A minibinder and its variants against a clostridial DUF5050 protein

The starting design is a 70-residue minibinder that lies against a DUF5050 domain-containing protein from Clostridia, mainly through its first and third helices. The structures and binding effects described here are all computed, with nothing measured.

Target: MEINFSSDNRIVNWKYENKSYSYVVEGIIFATESNDMIFLEIYENKTFSYRFINLNGKDILWYDENGNLKLFDSDGHCINEHRYNELKTVKVSKDNIYLMYKNRISVLSRKGDEISKISPPFGYIFYRFIDGEKLSVICQGNNNTADKYGRNDWKFKYDFLNNTWHKESFAY

Starting design: LNIDPGIKDPDDIMFAVAYHLIAGEATLEEALAVVEERKRAYLARGYDPEVEREFEQAKERLRFLQRFAS

Folding the sequences together gives this model.
Amino acid sequence: MEINFSSDNRIVNWKYENKSYSYVVEGIIFATESNDMIFLEIYENKTFSYRFINLNGKDILWYDENGNLKLFDSDGHCINEHRYNELKTVKVSKDNIYLMYKNRISVLSRKGDEISKISPPFGYIFYRFIDGEKLSVICQGNNNTADKYGRNDWKFKYDFLNNTWHKESFAY
Amino acid sequence: LNIDPGIKDPDDIMFAVAYHLIAGEATLEEALAVVEERKRAYLARGYDPEVEREFEQAKERLRFLQRFAS
Repeated sequence: MEINFSSDNRIVNWKYENKSYSYVVEGIIFATESNDMIFLEIYENKTFSYRFINLNGKDILWYDENGNLKLFDSDGHCINEHRYNELKTVKVSKDNIYLMYKNRISVLSRKGDEISKISPPFGYIFYRFIDGEKLSVICQGNNNTADKYGRNDWKFKYDFLNNTWHKESFAY
Repeated sequence: LNIDPGIKDPDDIMFAVAYHLIAGEATLEEALAVVEERKRAYLARGYDPEVEREFEQAKERLRFLQRFAS
């Protein structure tokens, strides 16, 4: 899918199922497709903020760097508004919303109800999500986990059946 | 421009230099130079086109953010 900015960085355009869509917001600095959604990074009023938008142009979730979060229903109505102290980042999937903190991931339903909490692998902190259909993350270890080249950012994939992390490879 | 050498993720490097750029404490050239230096250090340990793309995206985000530098 191709995403195009306007010359003043306030409009994002895309095509989906032979229809053209647009989304208008001031201060767009980055836009991409992620998990069958449009993800926007915005800088306005000296604040970074982020929006997840479905491919039909309707809002799903907004959050900002201060942890203010709004969740929307299919009609565009805000159904949850909350401030999540120390929130690092958010991932929206088909079935869930994931709120990442340094030492936990809160798993929410698409309606905003907390289903569970996930701790990082022992000896690690959460760093960021890896884009994709599965719950995969980059975690940062400590001095005892670094390799001979100083690499200490590791990829992990979550196993929901066993509630365990599987260590995969270095991220960086 | 001095950024914590322990910051390795391209996004975090971008944000670390972006706050200085927006505040007028660094020029765009200085911010881009930090990102480029970190990209070259990463790729010297083994070329990875995914990592290269992430660093190039970080540079583009900084170029957009220059509009808001005071």

From helix 1, binder Phe15, Tyr19 and Ile22 gather around target Phe48. Helix 3 runs across target Ile29, Phe30 and Tyr43, and its Arg61 forms a salt bridge with target Glu41. Binder Asp9, in the loop before helix 1, pairs with target Arg128, while binder Asp12 hydrogen-bonds to target Tyr127. Each mutant is made from, and compared with, the best design so far, called the baseline.

The first mutant, E54P, replaces a helix 3 glutamate that forms a salt bridge with target Arg128 and a hydrogen bond with target Tyr172. It ranks about level with the start, which remains the baseline. Proline makes no lasting contact with the target, so the glutamate's interactions seem to contribute little.

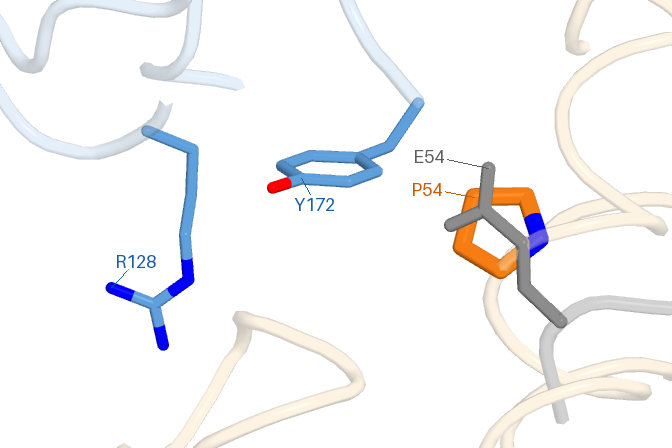
E54P beside target Arg128 and Tyr172, with the old side chain in gray, the new one in orange and target residues in blue. The close-ups each come from a single predicted structure, whose polar contacts are dashed; the description keeps to bonds found in a majority of the models.

E54A, R61Y and R67T come together in helix 3. Besides Glu54, they replace binder Arg61, which rests on target Phe30 and pairs with Glu41, and binder Arg67, which grazes target Asp8 and Asn9. The combination is predicted to weaken binding. No reliable placement of the binder emerges, so contacts cannot explain the result, and no single substitution can be blamed.

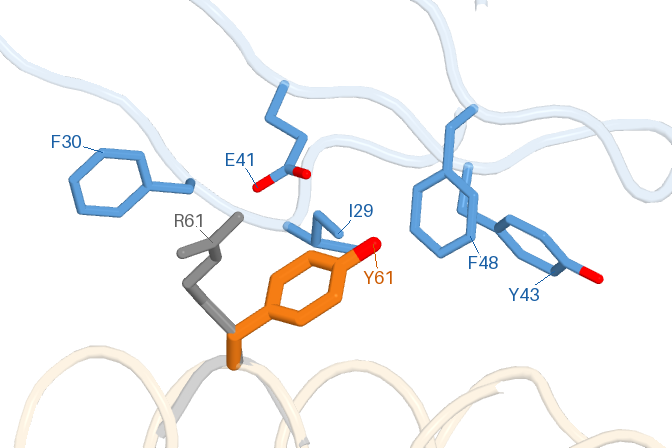
R61Y, with the mutant laid onto the baseline's pose, among target Ile29, Phe30, Glu41, Tyr43 and Phe48.

P10F changes the proline at the start of helix 1, which lies against target Tyr172. This mutant is inferior by the score, and its position on the target is uncertain. Proline often suits the first turn of a helix, so the cost may lie in local shape or in accommodating a bulky ring.

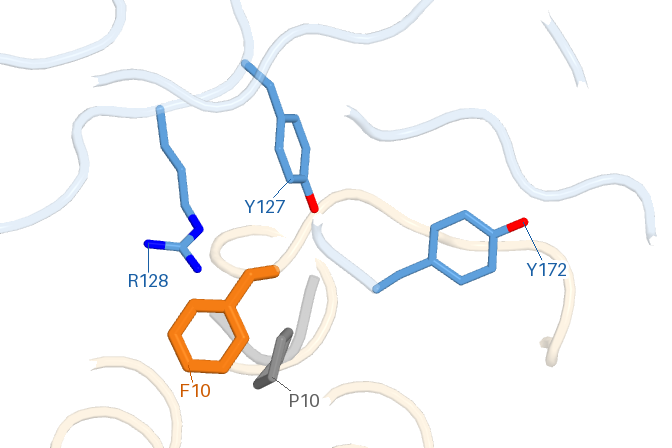
P10F near target Tyr127, Arg128 and Tyr172.

R61K exchanges one positive side chain for another where the binder meets target Phe30 and Glu41. It ranks far better and becomes the baseline. Lysine keeps both the packing and the salt bridge. Elsewhere, the backbones of binder Gly6 and Lys8 gain hydrogen bonds to target Gln140 and Tyr127, respectively, and Lys8 pairs with target Asp153. Binder Pro10 and Glu54 lose their contacts with target Tyr172. Perhaps the smaller lysine lets the binder settle differently, though the local contacts do not explain so large a gain.

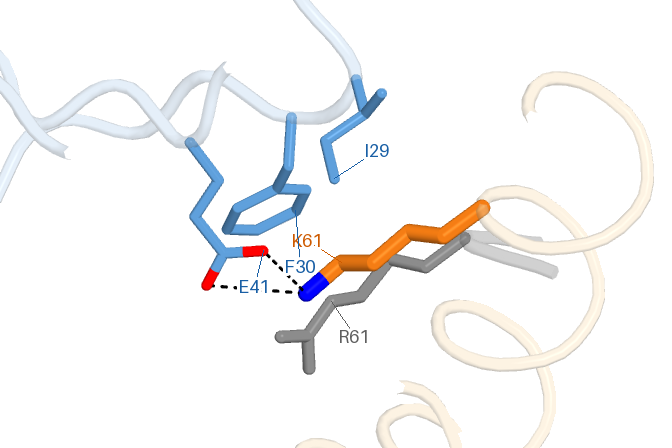
R61K with target Ile29, Phe30 and Glu41.

I7D, Y19K and F68E put charges in place of uncharged side chains. Binder Ile7 only brushes target Tyr127, binder Tyr19 lies against target Phe48 and Glu65 and hydrogen-bonds to the latter, and binder Phe68 rests on target Tyr43. The mutant ranks worse. Asp7 remains peripheral, Lys19 forms a salt bridge with target Glu65 but leaves Phe48, and Glu68 finds no steady partner. Lost aromatic packing plausibly outweighs the new charge pair, although the substitutions cannot be judged separately.

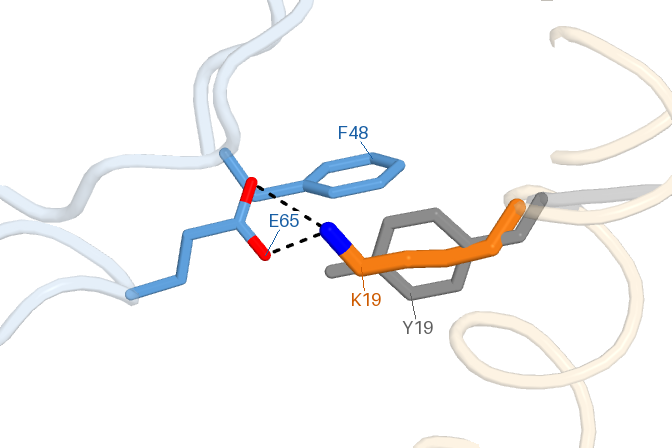
Y19K beside target Phe48 and Glu65.

M14R alters a helix 1 methionine that just reaches target Glu41. The substitution is predicted to weaken binding greatly. Arginine does form a salt bridge with Glu41, and binder Phe64 gains contact with target Phe5. However, the backbone hydrogen bonds from binder Gly6 and Lys8 disappear, as does packing between binder Phe15 and target Tyr50. Fitting a long, charged side chain here may disturb the interface and cost more in desolvation than the salt bridge repays.

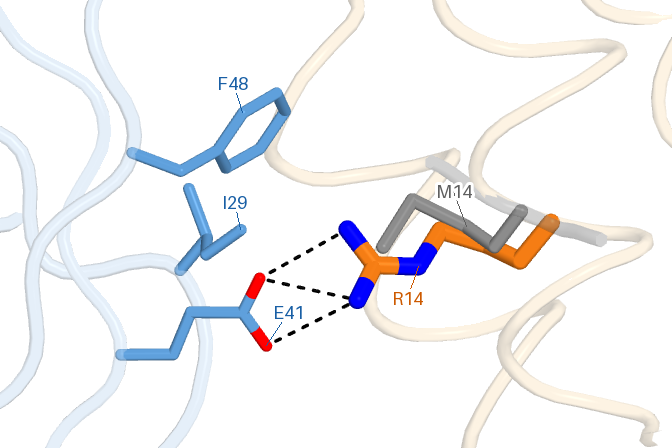
M14R among target Ile29, Glu41 and Phe48.

Y42R, F64N and A69L span helices 2 and 3. Binder Tyr42 lies against target Tyr172 and hydrogen-bonds to the backbone of Ala171, binder Phe64 covers target Asn9 and Ile29, and binder Ala69 has no consistent contact. This mutant is superior by the score, and all three substitutions are carried forward. Arg42 scarcely reaches target Tyr172, but Asn64 hydrogen-bonds to target Asn9 and the Ile29 backbone, and Leu69 meets target Tyr43. Binder Phe68 picks up target Gly27 and Ile28, while binder Gly6 and Lys8 give up their polar contacts. A closer fit along helix 3 may account for the gain, but the credit belongs to the set.

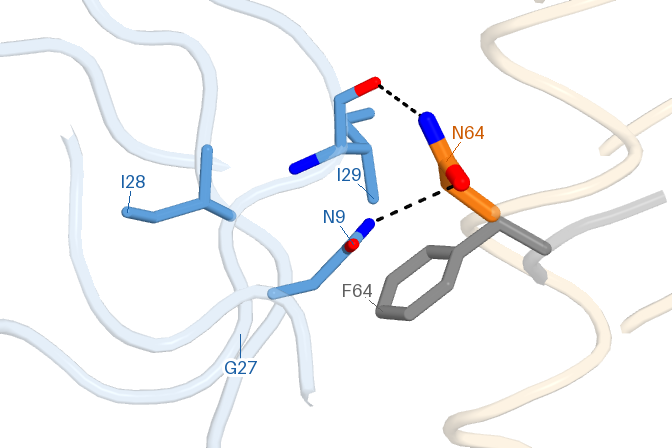
F64N with target Asn9, Gly27, Ile28 and Ile29.

I22F enlarges a helix 1 residue that touches both target Tyr43 and Phe48. It ranks worse than the baseline. The phenylalanine keeps only Tyr43. Binder Pro10 and Arg42 gain contacts near the target's C terminus, but others are lost, including the hydrogen bond from binder Asn64 to target Asn9. The ring is probably too bulky to fit as isoleucine does and shifts the binder.

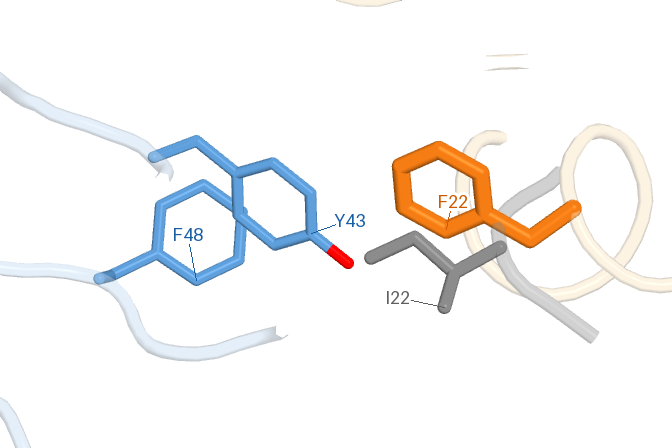
I22F beside target Tyr43 and Phe48.

F68I replaces the helix 3 ring that now lies over target Gly27, Ile28 and Ile29. The substitution is predicted to strengthen binding and joins the baseline. Ile68 sits against target Asn9 and Gly27, and binder Asn64 gains packing with target Phe5, although binder Leu65 loses target Phe48 and binder Leu69 loses target Tyr43. A compact hydrophobic side chain seems to suit these target loops better than a broad ring.

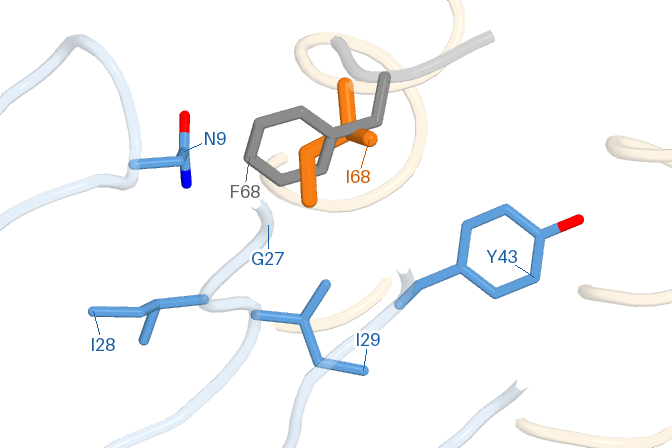
F68I among target Asn9, Gly27, Ile28, Ile29 and Tyr43.

F15L, I22V and K61G each make a residue smaller. Binder Phe15 contacts target Phe48, binder Ile22 contacts target Tyr43 and Phe48, and binder Lys61 lies along target Phe30 and pairs with Glu41. The ranking hardly moves, and the baseline stays. Leu15 and Val22 keep their aromatic partners, whereas Gly61 merely grazes target Ile29. The polar contacts of binder Gly6 and Lys8 return, which may offset the missing lysine.

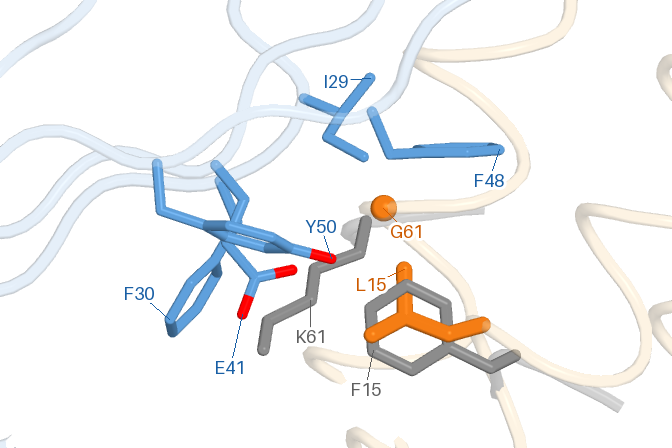
F15L and K61G with target Ile29, Phe30, Glu41, Phe48 and Tyr50.

F15E puts a carboxylate where the binder's phenylalanine meets target Phe48. Binding is predicted to weaken. Glutamate leaves Phe48 and only skims target Tyr50, while binder Lys61 loses its packing against target Glu41 and binder Arg67 loses a hydrogen bond to target Asn9. Since leucine preserves the Phe48 contact in the previous mutant, the likely requirement is hydrophobic surface, aromatic or otherwise.

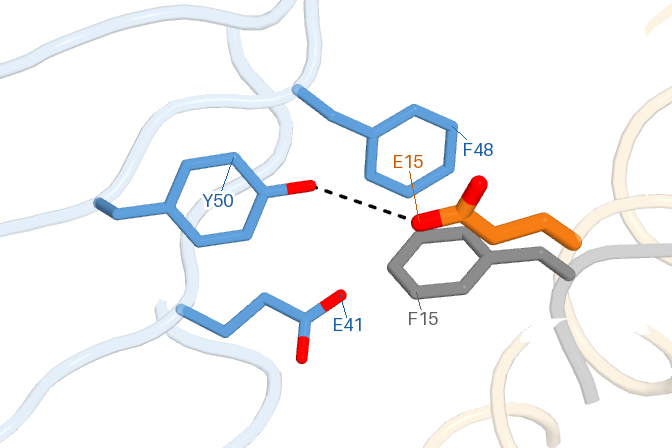
F15E near target Glu41, Phe48 and Tyr50.

D12P, K61I and L65P involve both main contact helices. Binder Asp12 lies against target Tyr127 and hydrogen-bonds to it, binder Lys61 engages target Phe30 and Glu41, and binder Leu65 rests on target Tyr43. The result is far inferior by the score, and the binder cannot be placed with confidence. Prolines within helices can disrupt backbone hydrogen bonding, and isoleucine cannot form a salt bridge, but the share of each substitution is unknown.

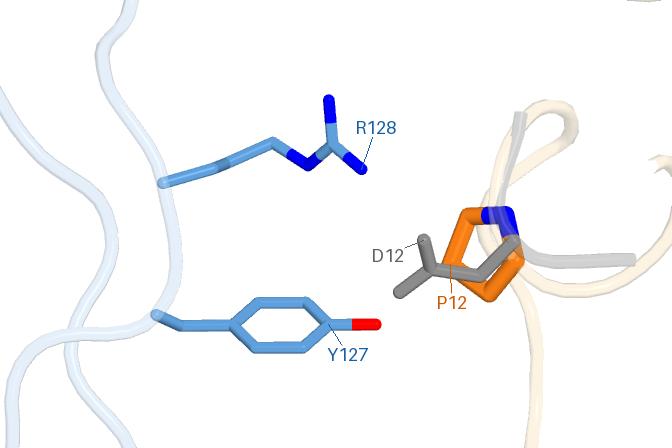
D12P, with the mutant laid onto the baseline's pose, beside target Tyr127 and Arg128.

K61V changes only the lysine that contacts target Phe30 and Glu41. This mutant ranks worse. Valine fits against target Ile29 and Phe30 but offers Glu41 no countercharge. Losing the salt bridge is the likely cost, and unlike the glycine-containing mutant, this one gains no loop contacts that might compensate.

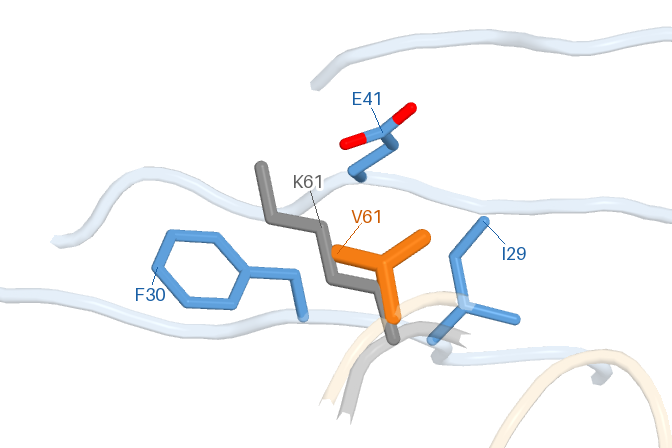
K61V with target Ile29, Phe30 and Glu41.

N64M replaces the asparagine that touches target Phe5 and Ile29 and hydrogen-bonds to target Asn9 and the Ile29 backbone. Predicted binding is essentially unchanged, so asparagine stays. Methionine keeps the packing and retains a link to Asn9 through a backbone hydrogen bond. Binder Ile68 gains target Tyr43, while binder Arg67 loses its bond to target Asn9. The asparagine's side-chain hydrogen bonds thus appear replaceable.

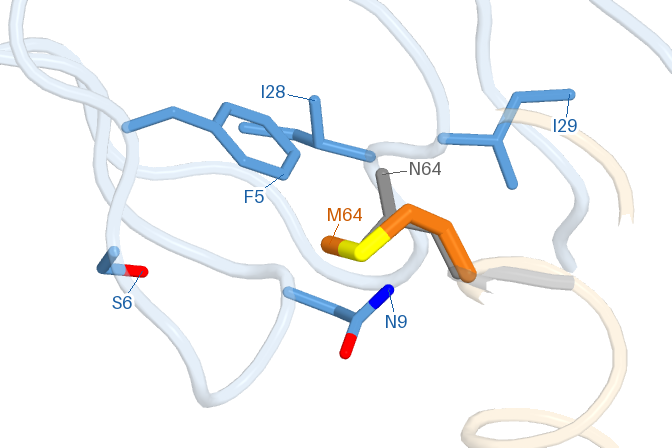
N64M among target Phe5, Ser6, Asn9, Ile28 and Ile29.

R45V alters a helix 2 arginine that hydrogen-bonds to the backbone of target Tyr172. It ranks about the same as the baseline and is not kept. Valine makes only glancing contact with target Arg151, and the bond from binder Arg67 to target Asn9 again disappears. Neither hydrogen bond seems to matter much.

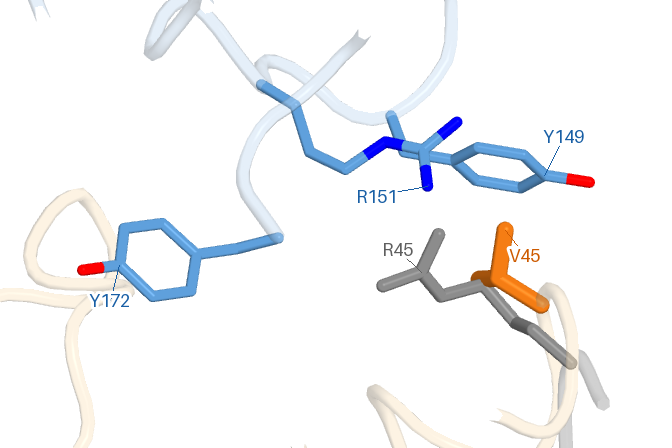
R45V near target Tyr149, Arg151 and Tyr172.

N64R places a long, positive side chain where the binder's asparagine meets target Phe5, Asn9 and Ile29. By the score it is roughly equal, leaving the baseline unchanged. Arginine lies against those same residues and hydrogen-bonds to Asn9. Binder Phe15 gains target Tyr50, and binder Arg67 loses its bond to target Asn9. This site apparently accepts quite different chemistries that preserve the packing.

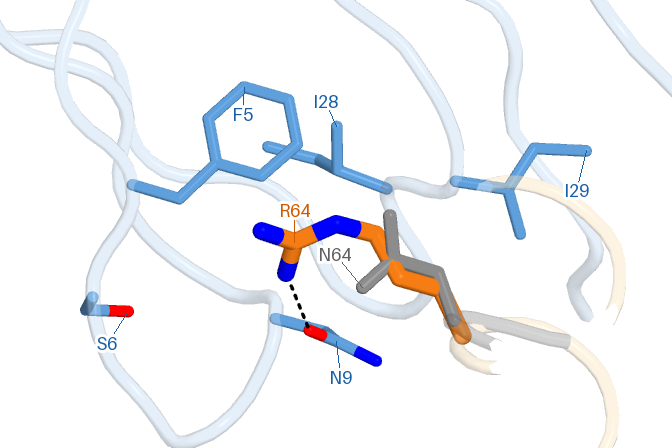
N64R among target Phe5, Ser6, Asn9, Ile28 and Ile29.

The best design overall is the baseline reached with F68I, carrying Y42R, R61K, F64N, F68I and A69L. It ranks far better than the start, and its interface is predicted with confidence.

Final design: LNIDPGIKDPDDIMFAVAYHLIAGEATLEEALAVVEERKRARLARGYDPEVEREFEQAKEKLRNLQRILS

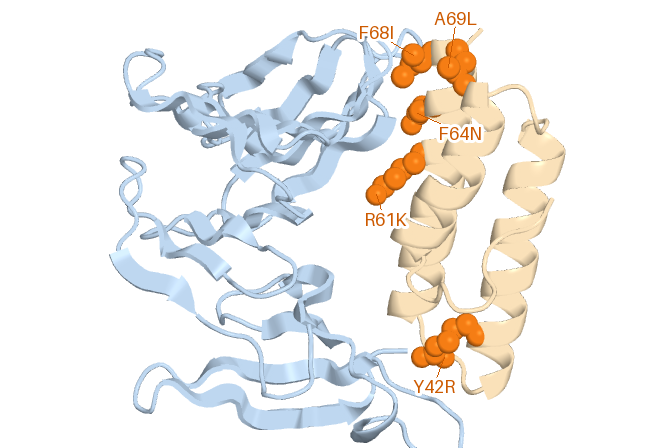
The whole final complex, with the target in pale blue, the binder in pale orange and side chains that differ from the start as orange spheres.

The predictions favor a binder that covers target Phe48 and Tyr43 with well-fitted hydrophobic side chains. That means phenylalanine at binder position 15, tyrosine at 19, where it also reaches target Glu65, and isoleucine at 22. Leucine at 15 and valine at 22 are tolerated in the combination tried. On helix 3, the clearest preferences are lysine at 61, lying on target Phe30 and pairing with Glu41, and isoleucine at 68, against target Asn9 and Gly27. Position 64 accepts asparagine, methionine or arginine. Binder Asp9 and Asp12 engage target Arg128 and Tyr127, and binder Leu65 meets target Tyr43, though none is tested alone. The side-chain contacts of binder positions 45 and 54 appear dispensable.

The predictions disfavor glutamate at binder position 15, arginine at 14, phenylalanine at 10 or 22, and valine at 61. Charges at 19 and 68 and prolines at 12 and 65 also look unfavorable, on the evidence of combined mutants only. A new salt bridge is no assurance of better predicted binding when packing or hydrogen bonds are lost along with it.